User: The target is the carrier domain of gramicidin S synthase 1 from Brevibacillus brevis.

Target sequence: APRNEIEETLVTIWQDVLGIEKIGIKDNFYALGGDSIKAIQVAARLHSYQLKLETKDLLKYPTIDQLVHYIKDSK

Starting nanobody, numbered sequentially along the chain: QVQLQESGGGLVQPGGSLRLSCAASGTDDDIDNAGWYRQAPGKERELVASIFEYGNIDYAESVEGRFTISRDNVKNTLYLQMNSLKPEDTAMYYCRDFDTDSWGQGTQVTVSS

The two are predicted to dock like this:
């Protein structure tokens, strides 16, 4: 099935913030080297796409799959 | 500032079990979002298990089915039950609080005959 636009945006942001080319949507942000500073960078990047995310949301939804679901539901 | 203290490491034979503990102190907040990392000599530190306050639990593929992460909010303590231990599990094990990015000083696990 085609991937949604929010999912593609998150993959790109995580690639840039974490410095990793290969990102799976089920990969854990903290397993990939995430921390609170990188969570701020992710949230800031999402703001430029008009998507609101708090850094604590990455503790609630540490994978892209979960985060996409959360963002869609909070429209 | 939270302080984390690991314990429960030691020397065991292959196939043995250990339970690691990580006691959190210095804050009113529970240890809610946390994980266990390990670092073998000459290797990078890797996340082996994580637990999140909203129900997510993840394991590294190399330990899945053998390790169990849990926590006791009354004691403010994180646990790692390690079963069916292998020589490859030999490492310094660290707990990490994801909310504060705090690390413990580590406890050594050595699996050798």
């Amino acid at each position: 099935a085609p991937r949604n636009e929010i999912e593609e945006t998150l993959v790109t942001i995580w690639q840039d913030v974490l410095g990793i080319e290969k990102i799976g949507i089920k990969d854990n942000f903290y397993a990939l080297g995430g921390d609170s500073i990188k969570a701020i960078q992710v949230a800031a990047r999402l703001h430029s796409y008009q998507l609101k995310l708090e850094t604590k949301d990455l503790l609630k939804y540490p994978t892209i799959d979960q985060l996409v679901h959360y963002i869609k539901d909070s429209k | 500032q939270v302080q984390l203290q690991e314990s429960g490491g030691g020397l065991v034979q292959p196939g043995g079990s250990l339970r690691l503990s990580c006691a959190a102190s210095g804050t009113d907040d529970d240890i809610d979002n946390a994980g266990w990392y390990r670092q073998a000599p000459g290797k990078e530190r890797e996340l082996v298990a994580s637990i999140f306050e909203y129900g997510n639990i993840d394991y590294a593929e190399s330990v899945e089915g053998r390790f169990t992460i849990s926590r006791d909010n009354v004691k403010n303590t994180l646990y790692l039950q390690m079963n069916s231990l292998k020589p490859e599990d030999t490492a310094m094990y660290y707990c990490r609080d994801f909310d504060t990015d705090s690390w413990g000083q580590g406890t050594q696990v050595t699996v050798s005959s």

Model: All structures and binding effects here are model predictions and should not be taken as experimental findings.

User: What does D30G do to the nanobody?

Model: Predicted affinity is essentially unchanged. This CDR1 position makes no lasting contact with the target as either aspartate or glycine, which probably explains why the charge can go with so little effect. The starting sequence remains the working design.

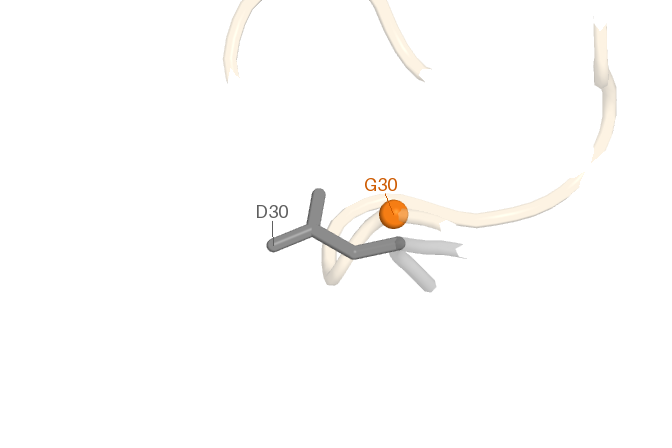
Close-up of D30G, with no target residue near enough to draw; in all close-ups the old side chain is gray, the new one orange and target residues blue. Only one of the repeated predictions is pictured each time, with dashes for its possible hydrogen bonds; only those that persist from model to model count as bonds in the text.

User: How about F52D, in CDR2?

Model: That variant is predicted to bind more weakly and is dropped. F52 rests against target Y30, L59 and P62, a largely nonpolar patch that suits an aromatic ring. With aspartate, no reliable binding arrangement emerges. A short, charged side chain would probably cover little of the patch and be costly to bury there.

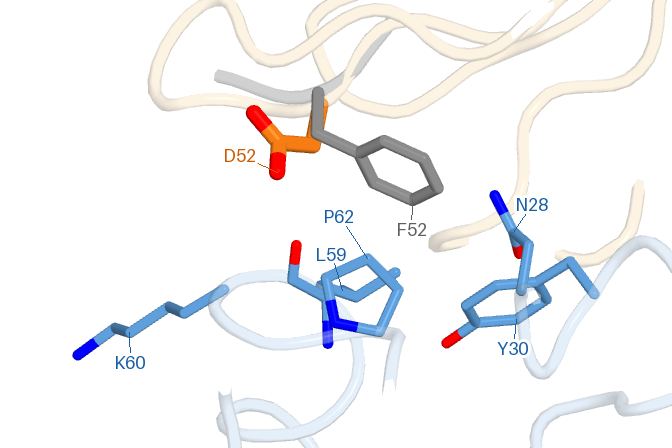
F52D laid onto the earlier design's pose, with target N28, Y30, L59, K60 and P62.

User: What happens with N56Y+D101Y?

Model: The pair comes out behind in the prediction. In the working design, N56 in CDR2 hydrogen-bonds to target Q66, while D101 in CDR3 sits against target S36 and bonds to both its side chain and its backbone. Bulky tyrosines may not reproduce these polar contacts, but the variant's placement is uncertain and neither substitution can be singled out.

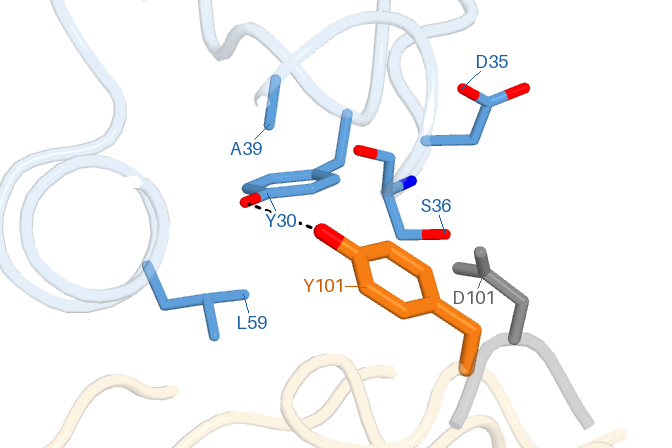
D101Y, shown with target Y30, D35, S36, A39 and L59.

User: And R96E+D101E, both in CDR3?

Model: This combination is expected to reduce affinity, and it has no dependable modelled complex. R96 normally donates a hydrogen bond to the backbone of target G34, which a charged glutamate cannot do. D101E keeps its charge but adds a carbon, possibly overshooting target S36. Either could be responsible, and neither is kept.

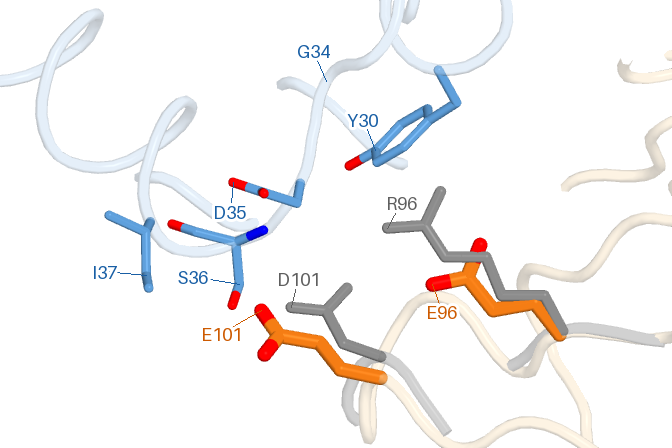
R96E+D101E laid onto the earlier design's pose, with target Y30, G34, D35, S36 and I37.

User: How does N33K+Y54Q fare?

Model: Its predicted affinity is lower. N33 in CDR1 lies against target L59, and Y54 in CDR2 against target K60. The substitutions put a long, charged chain beside a leucine and remove a ring from beside a lysine. Where the new side chains settle is unclear, as is the share of each in the loss.

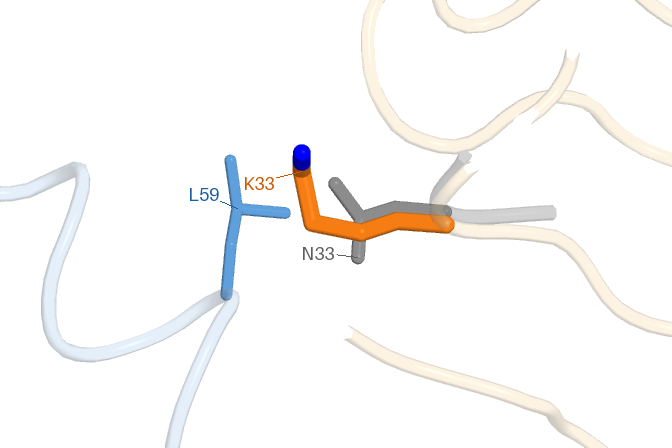
N33K beside target L59.

User: What about F52Q+N56W?

Model: The variant is predicted to be damaging, and its docking is uncertain. It gives up the F52 ring on target Y30, L59 and P62, along with the bond from N56 to target Q66. Together with F52D, this suggests that polar side chains are a poor fit at 52, though tryptophan may contribute too.

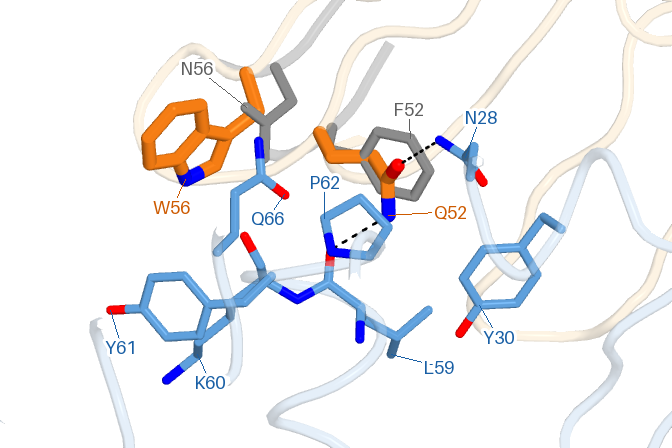
F52Q+N56W, with target N28, Y30, L59, K60, Y61, P62 and Q66.

User: What does the prediction say about N33L+Y54H?

Model: It comes out behind the working design, which is still the starting sequence. Leucine seems a natural partner for target L59, and histidine keeps a ring for target K60. Yet the variant finds no convincing position on the target, so neither contact can be confirmed and the cause stays open.

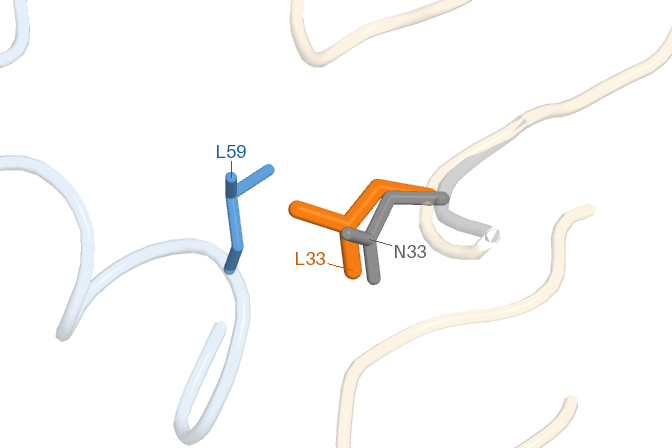
N33L laid onto the earlier design's pose, next to target L59.

User: What is the effect of F98I?

Model: It is expected to reduce affinity and is set aside. F98 in CDR3 leans on target Y30, whereas the isoleucine variant cannot be placed with confidence. Both side chains are hydrophobic, so I infer that shape matters: a flat ring may meet the tyrosine better than a shorter, branched chain.

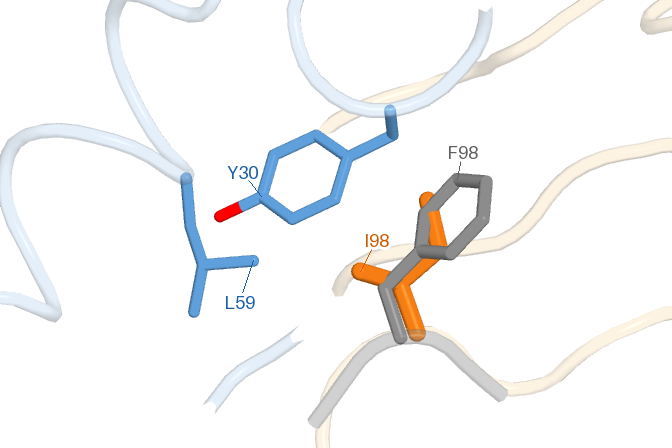
F98I, with target Y30 and L59.

User: And R96I+D99G?

Model: Weaker binding is predicted, with no well-defined complex. Isoleucine has no side-chain donor to replace the bond from R96 to the backbone of target G34. D99 only grazes target L59, but glycine could loosen CDR3. Losing the arginine is a plausible cause, although the pairing leaves that unproven.

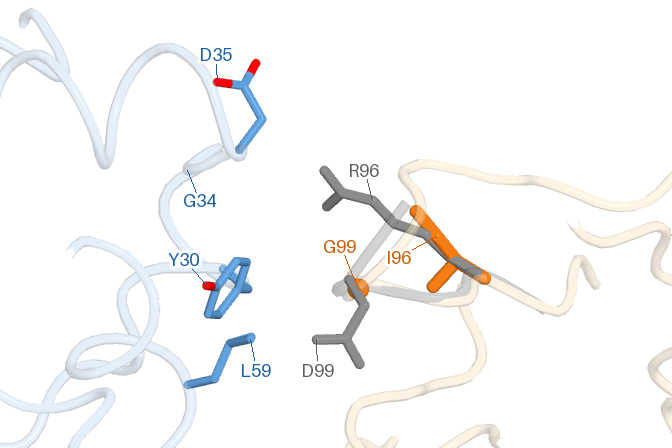
R96I+D99G laid onto the earlier design's pose, with target Y30, G34, D35 and L59.

User: How does Y54F+D99I compare?

Model: Predicted affinity is lower here too. Y54F removes just a hydroxyl from the ring beside target K60, and D99I offers a nonpolar side chain where aspartate skims target L59. Both look chemically reasonable, but the variant's placement is unreliable and the original contacts do not explain the result.

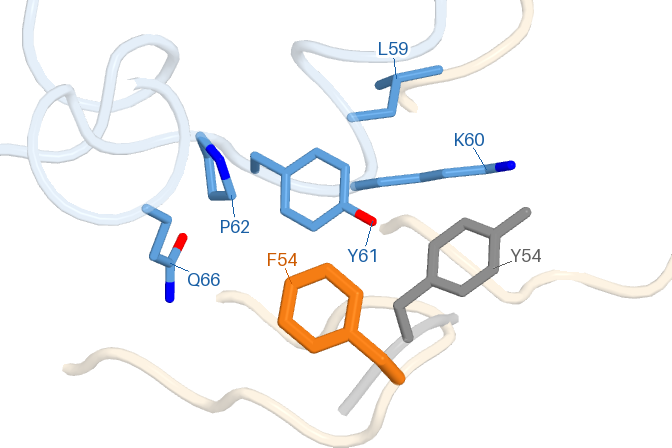
Y54F, with target L59, K60, Y61, P62 and Q66.

User: What does D101L do alone?

Model: This substitution is predicted to be damaging. Leucine is similar in shape to aspartate, but its side chain cannot accept hydrogen bonds from target S36 or its backbone, and no stable docking is found. Because it is the only change, it points to a need for polar atoms at 101.

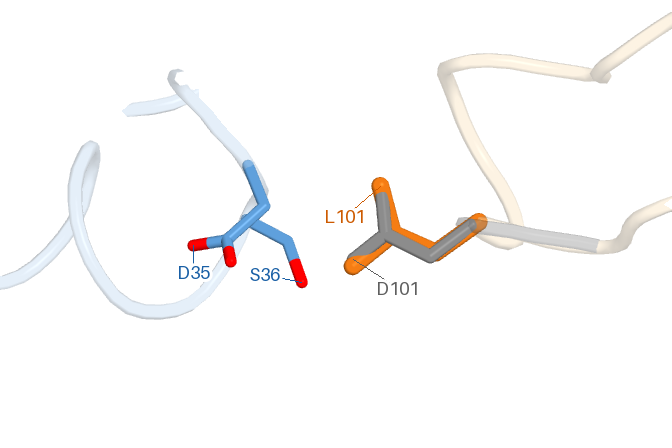
D101L laid onto the earlier design's pose, with target D35 and S36.

User: And N33L alone?

Model: It is predicted to bind more weakly, so it could account for the N33L+Y54H result by itself. The contact of N33 with target L59 gives way to an uncertain arrangement. Having a leucine opposite is apparently no guarantee that a hydrophobic residue fits; the site may be tight or need a polar group.

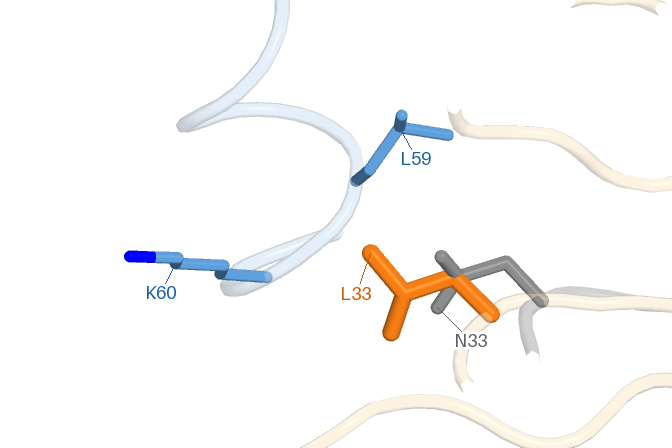
N33L, with target L59 and K60.

User: What about Y54K?

Model: Lysine comes out behind in the prediction, and the starting sequence stays. Y54 lies along target K60, so the substitution would bring two positive charges together. Repulsion is a reasonable guess, but the new complex is too uncertain to show it.

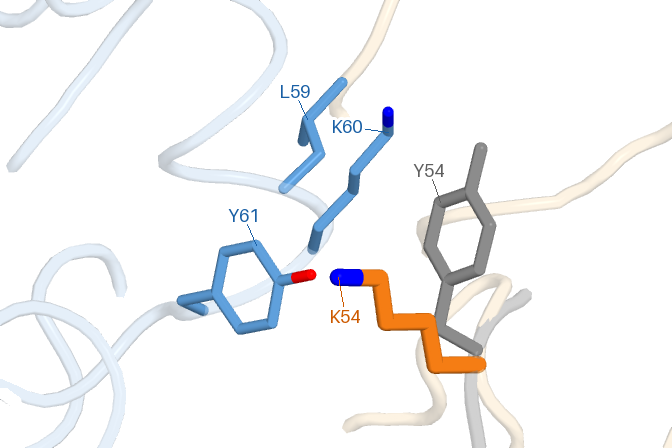
Y54K laid onto the earlier design's pose, with target L59, K60 and Y61.

User: And Y54T?

Model: Threonine is expected to enhance affinity, and this variant becomes the working design. T54 still lies against target K60, and the neighbouring binder residue E53 now meets that lysine as well. The ring is therefore dispensable in the model. A compact side chain may let CDR2 settle closer, bringing an acidic residue alongside the lysine.

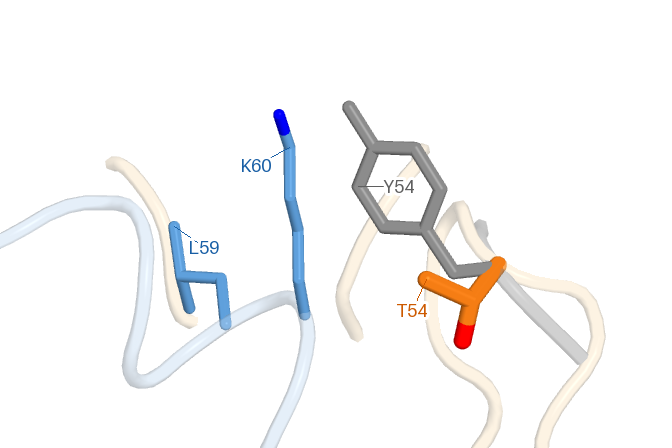
Y54T, with target L59 and K60.

User: What does D28I+N33S do on that background?

Model: Predicted affinity is much higher, and both substitutions join the working design. S33 keeps the contact with target L59 and adds a hydrogen bond to its backbone, while binder D99 now rests against L59 too. Position 28, also in CDR1, has no persistent target contact before or after. Serine is the likelier source of the gain, since a small polar residue could reach a backbone that lysine or leucine would crowd, but no variant separates it from D28I.

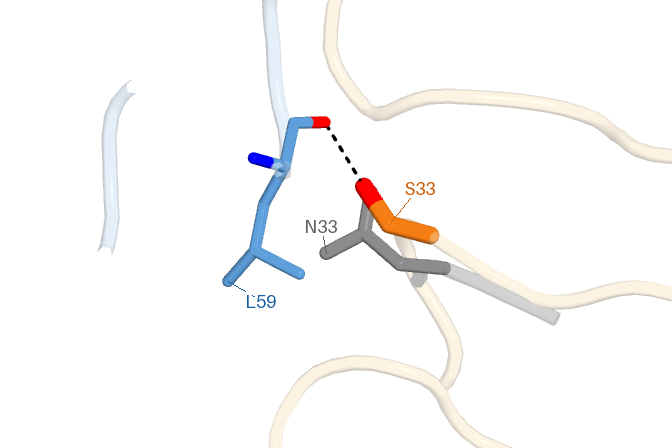
N33S beside target L59.

User: How does N56F+D99L fare?

Model: It is predicted to bind more tightly and becomes the working design. By this stage N56 only brushes target Q66, and F56 instead lies against target P62 and T63. L99 keeps the contact with target L59, now between two nonpolar side chains. A hydrogen bond from binder Y37 to the backbone of target Y30 is lost, presumably outweighed by the hydrophobic contacts.

The credit cannot be divided. The earlier aromatics at 56 and the isoleucine at 99 came with other substitutions and on a different background, so those results do not conflict with this one.

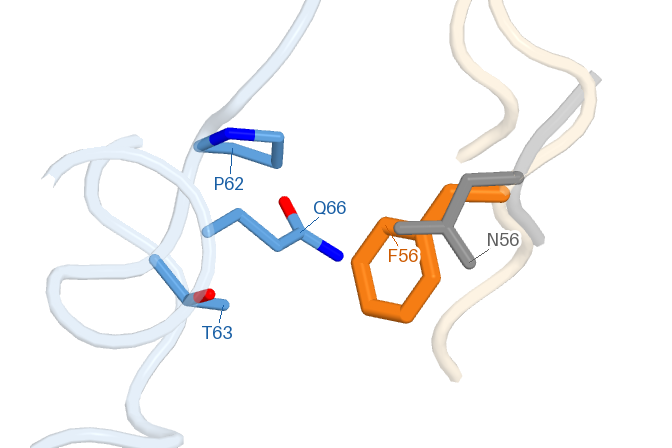
N56F, with target P62, T63 and Q66.

User: What about D29F?

Model: It is predicted to be tolerated, with no real change in affinity, and is not carried forward. Neither aspartate nor phenylalanine at this CDR1 position holds a contact with the target, so the added ring seems to have nothing to act on.

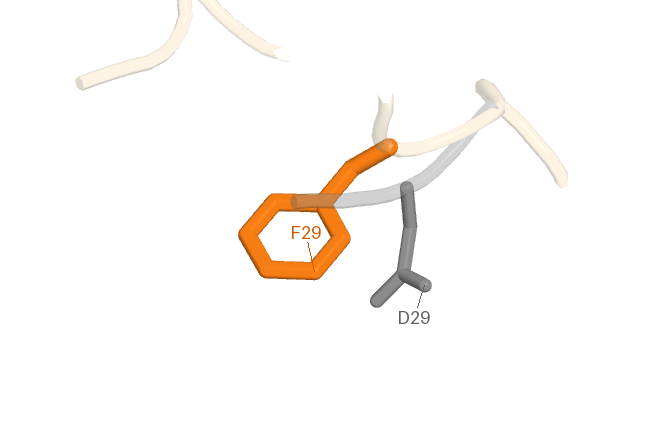
D29F, with no target residue near enough to draw.

User: And S33N+D101S?

Model: The pair is expected to reduce affinity, so the working design stands. N33 still touches target L59 but loses the backbone hydrogen bond. S101 keeps the hydrogen bonds to target S36 and removes a negative charge close to target D35, yet no longer fits snugly against S36. Elsewhere, binder T54 loses a bond to the backbone of target K60, and binder R96 loses its bond to target G34. Any relief of repulsion apparently fails to offset these losses, though which substitution causes the decline is unresolved.

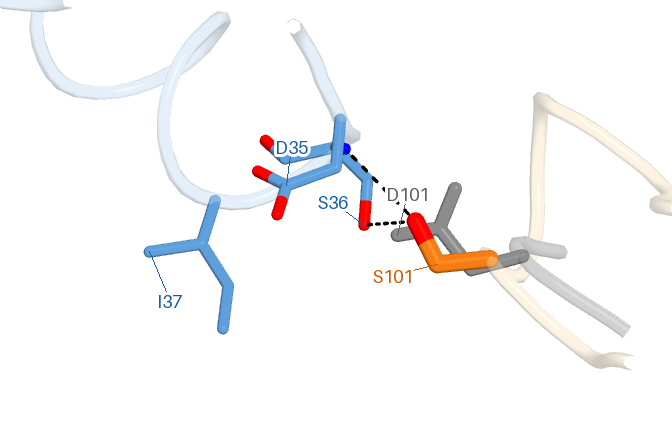
D101S, with target D35, S36 and I37.

User: Which design is best overall?

Model: The one carrying D28I+N33S+Y54T+N56F+D99L. It comes out far ahead of the start in the prediction, and its interface is modelled with confidence.

Final sequence: QVQLQESGGGLVQPGGSLRLSCAASGTIDDIDSAGWYRQAPGKERELVASIFETGFIDYAESVEGRFTISRDNVKNTLYLQMNSLKPEDTAMYYCRDFLTDSWGQGTQVTVSS

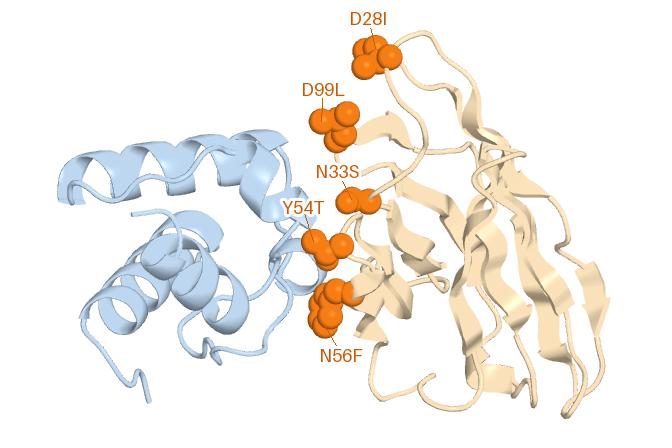
The whole final complex, with the target pale blue, the binder pale orange and the side chains that differ from the start as orange spheres.

User: What does this target want from a binder?

Model: The predictions favor nonpolar cover for target Y30, L59 and P62. Binder F52 spans that patch, F98 meets Y30, and framework L47 lies against Y30 and A31. F56 on target P62 and T63 and L99 on target L59 extend the cover, though they are supported only as a pair.

Around this core, the predictions favor small hydroxyl-bearing residues at binder positions 33 and 54, where S33 and T54 reach the backbone of target L59 and K60, with E53 alongside K60. They also favor keeping the polar anchors, R96 at target G34 and D101 at target S36, despite the nearby negative charge of target D35. The evidence for R96 comes only from paired substitutions. Binder S50 and D58 both bond to target N28, but neither is varied.

The choices to avoid, on these predictions, are aspartate and probably other polar residues at 52, isoleucine at 98, leucine at 33 or 101, and lysine at 54. The substitutions at binder positions 29 and 30 make little computed difference, so the interface is better served by matching shape and hydrogen bonding where the two proteins meet.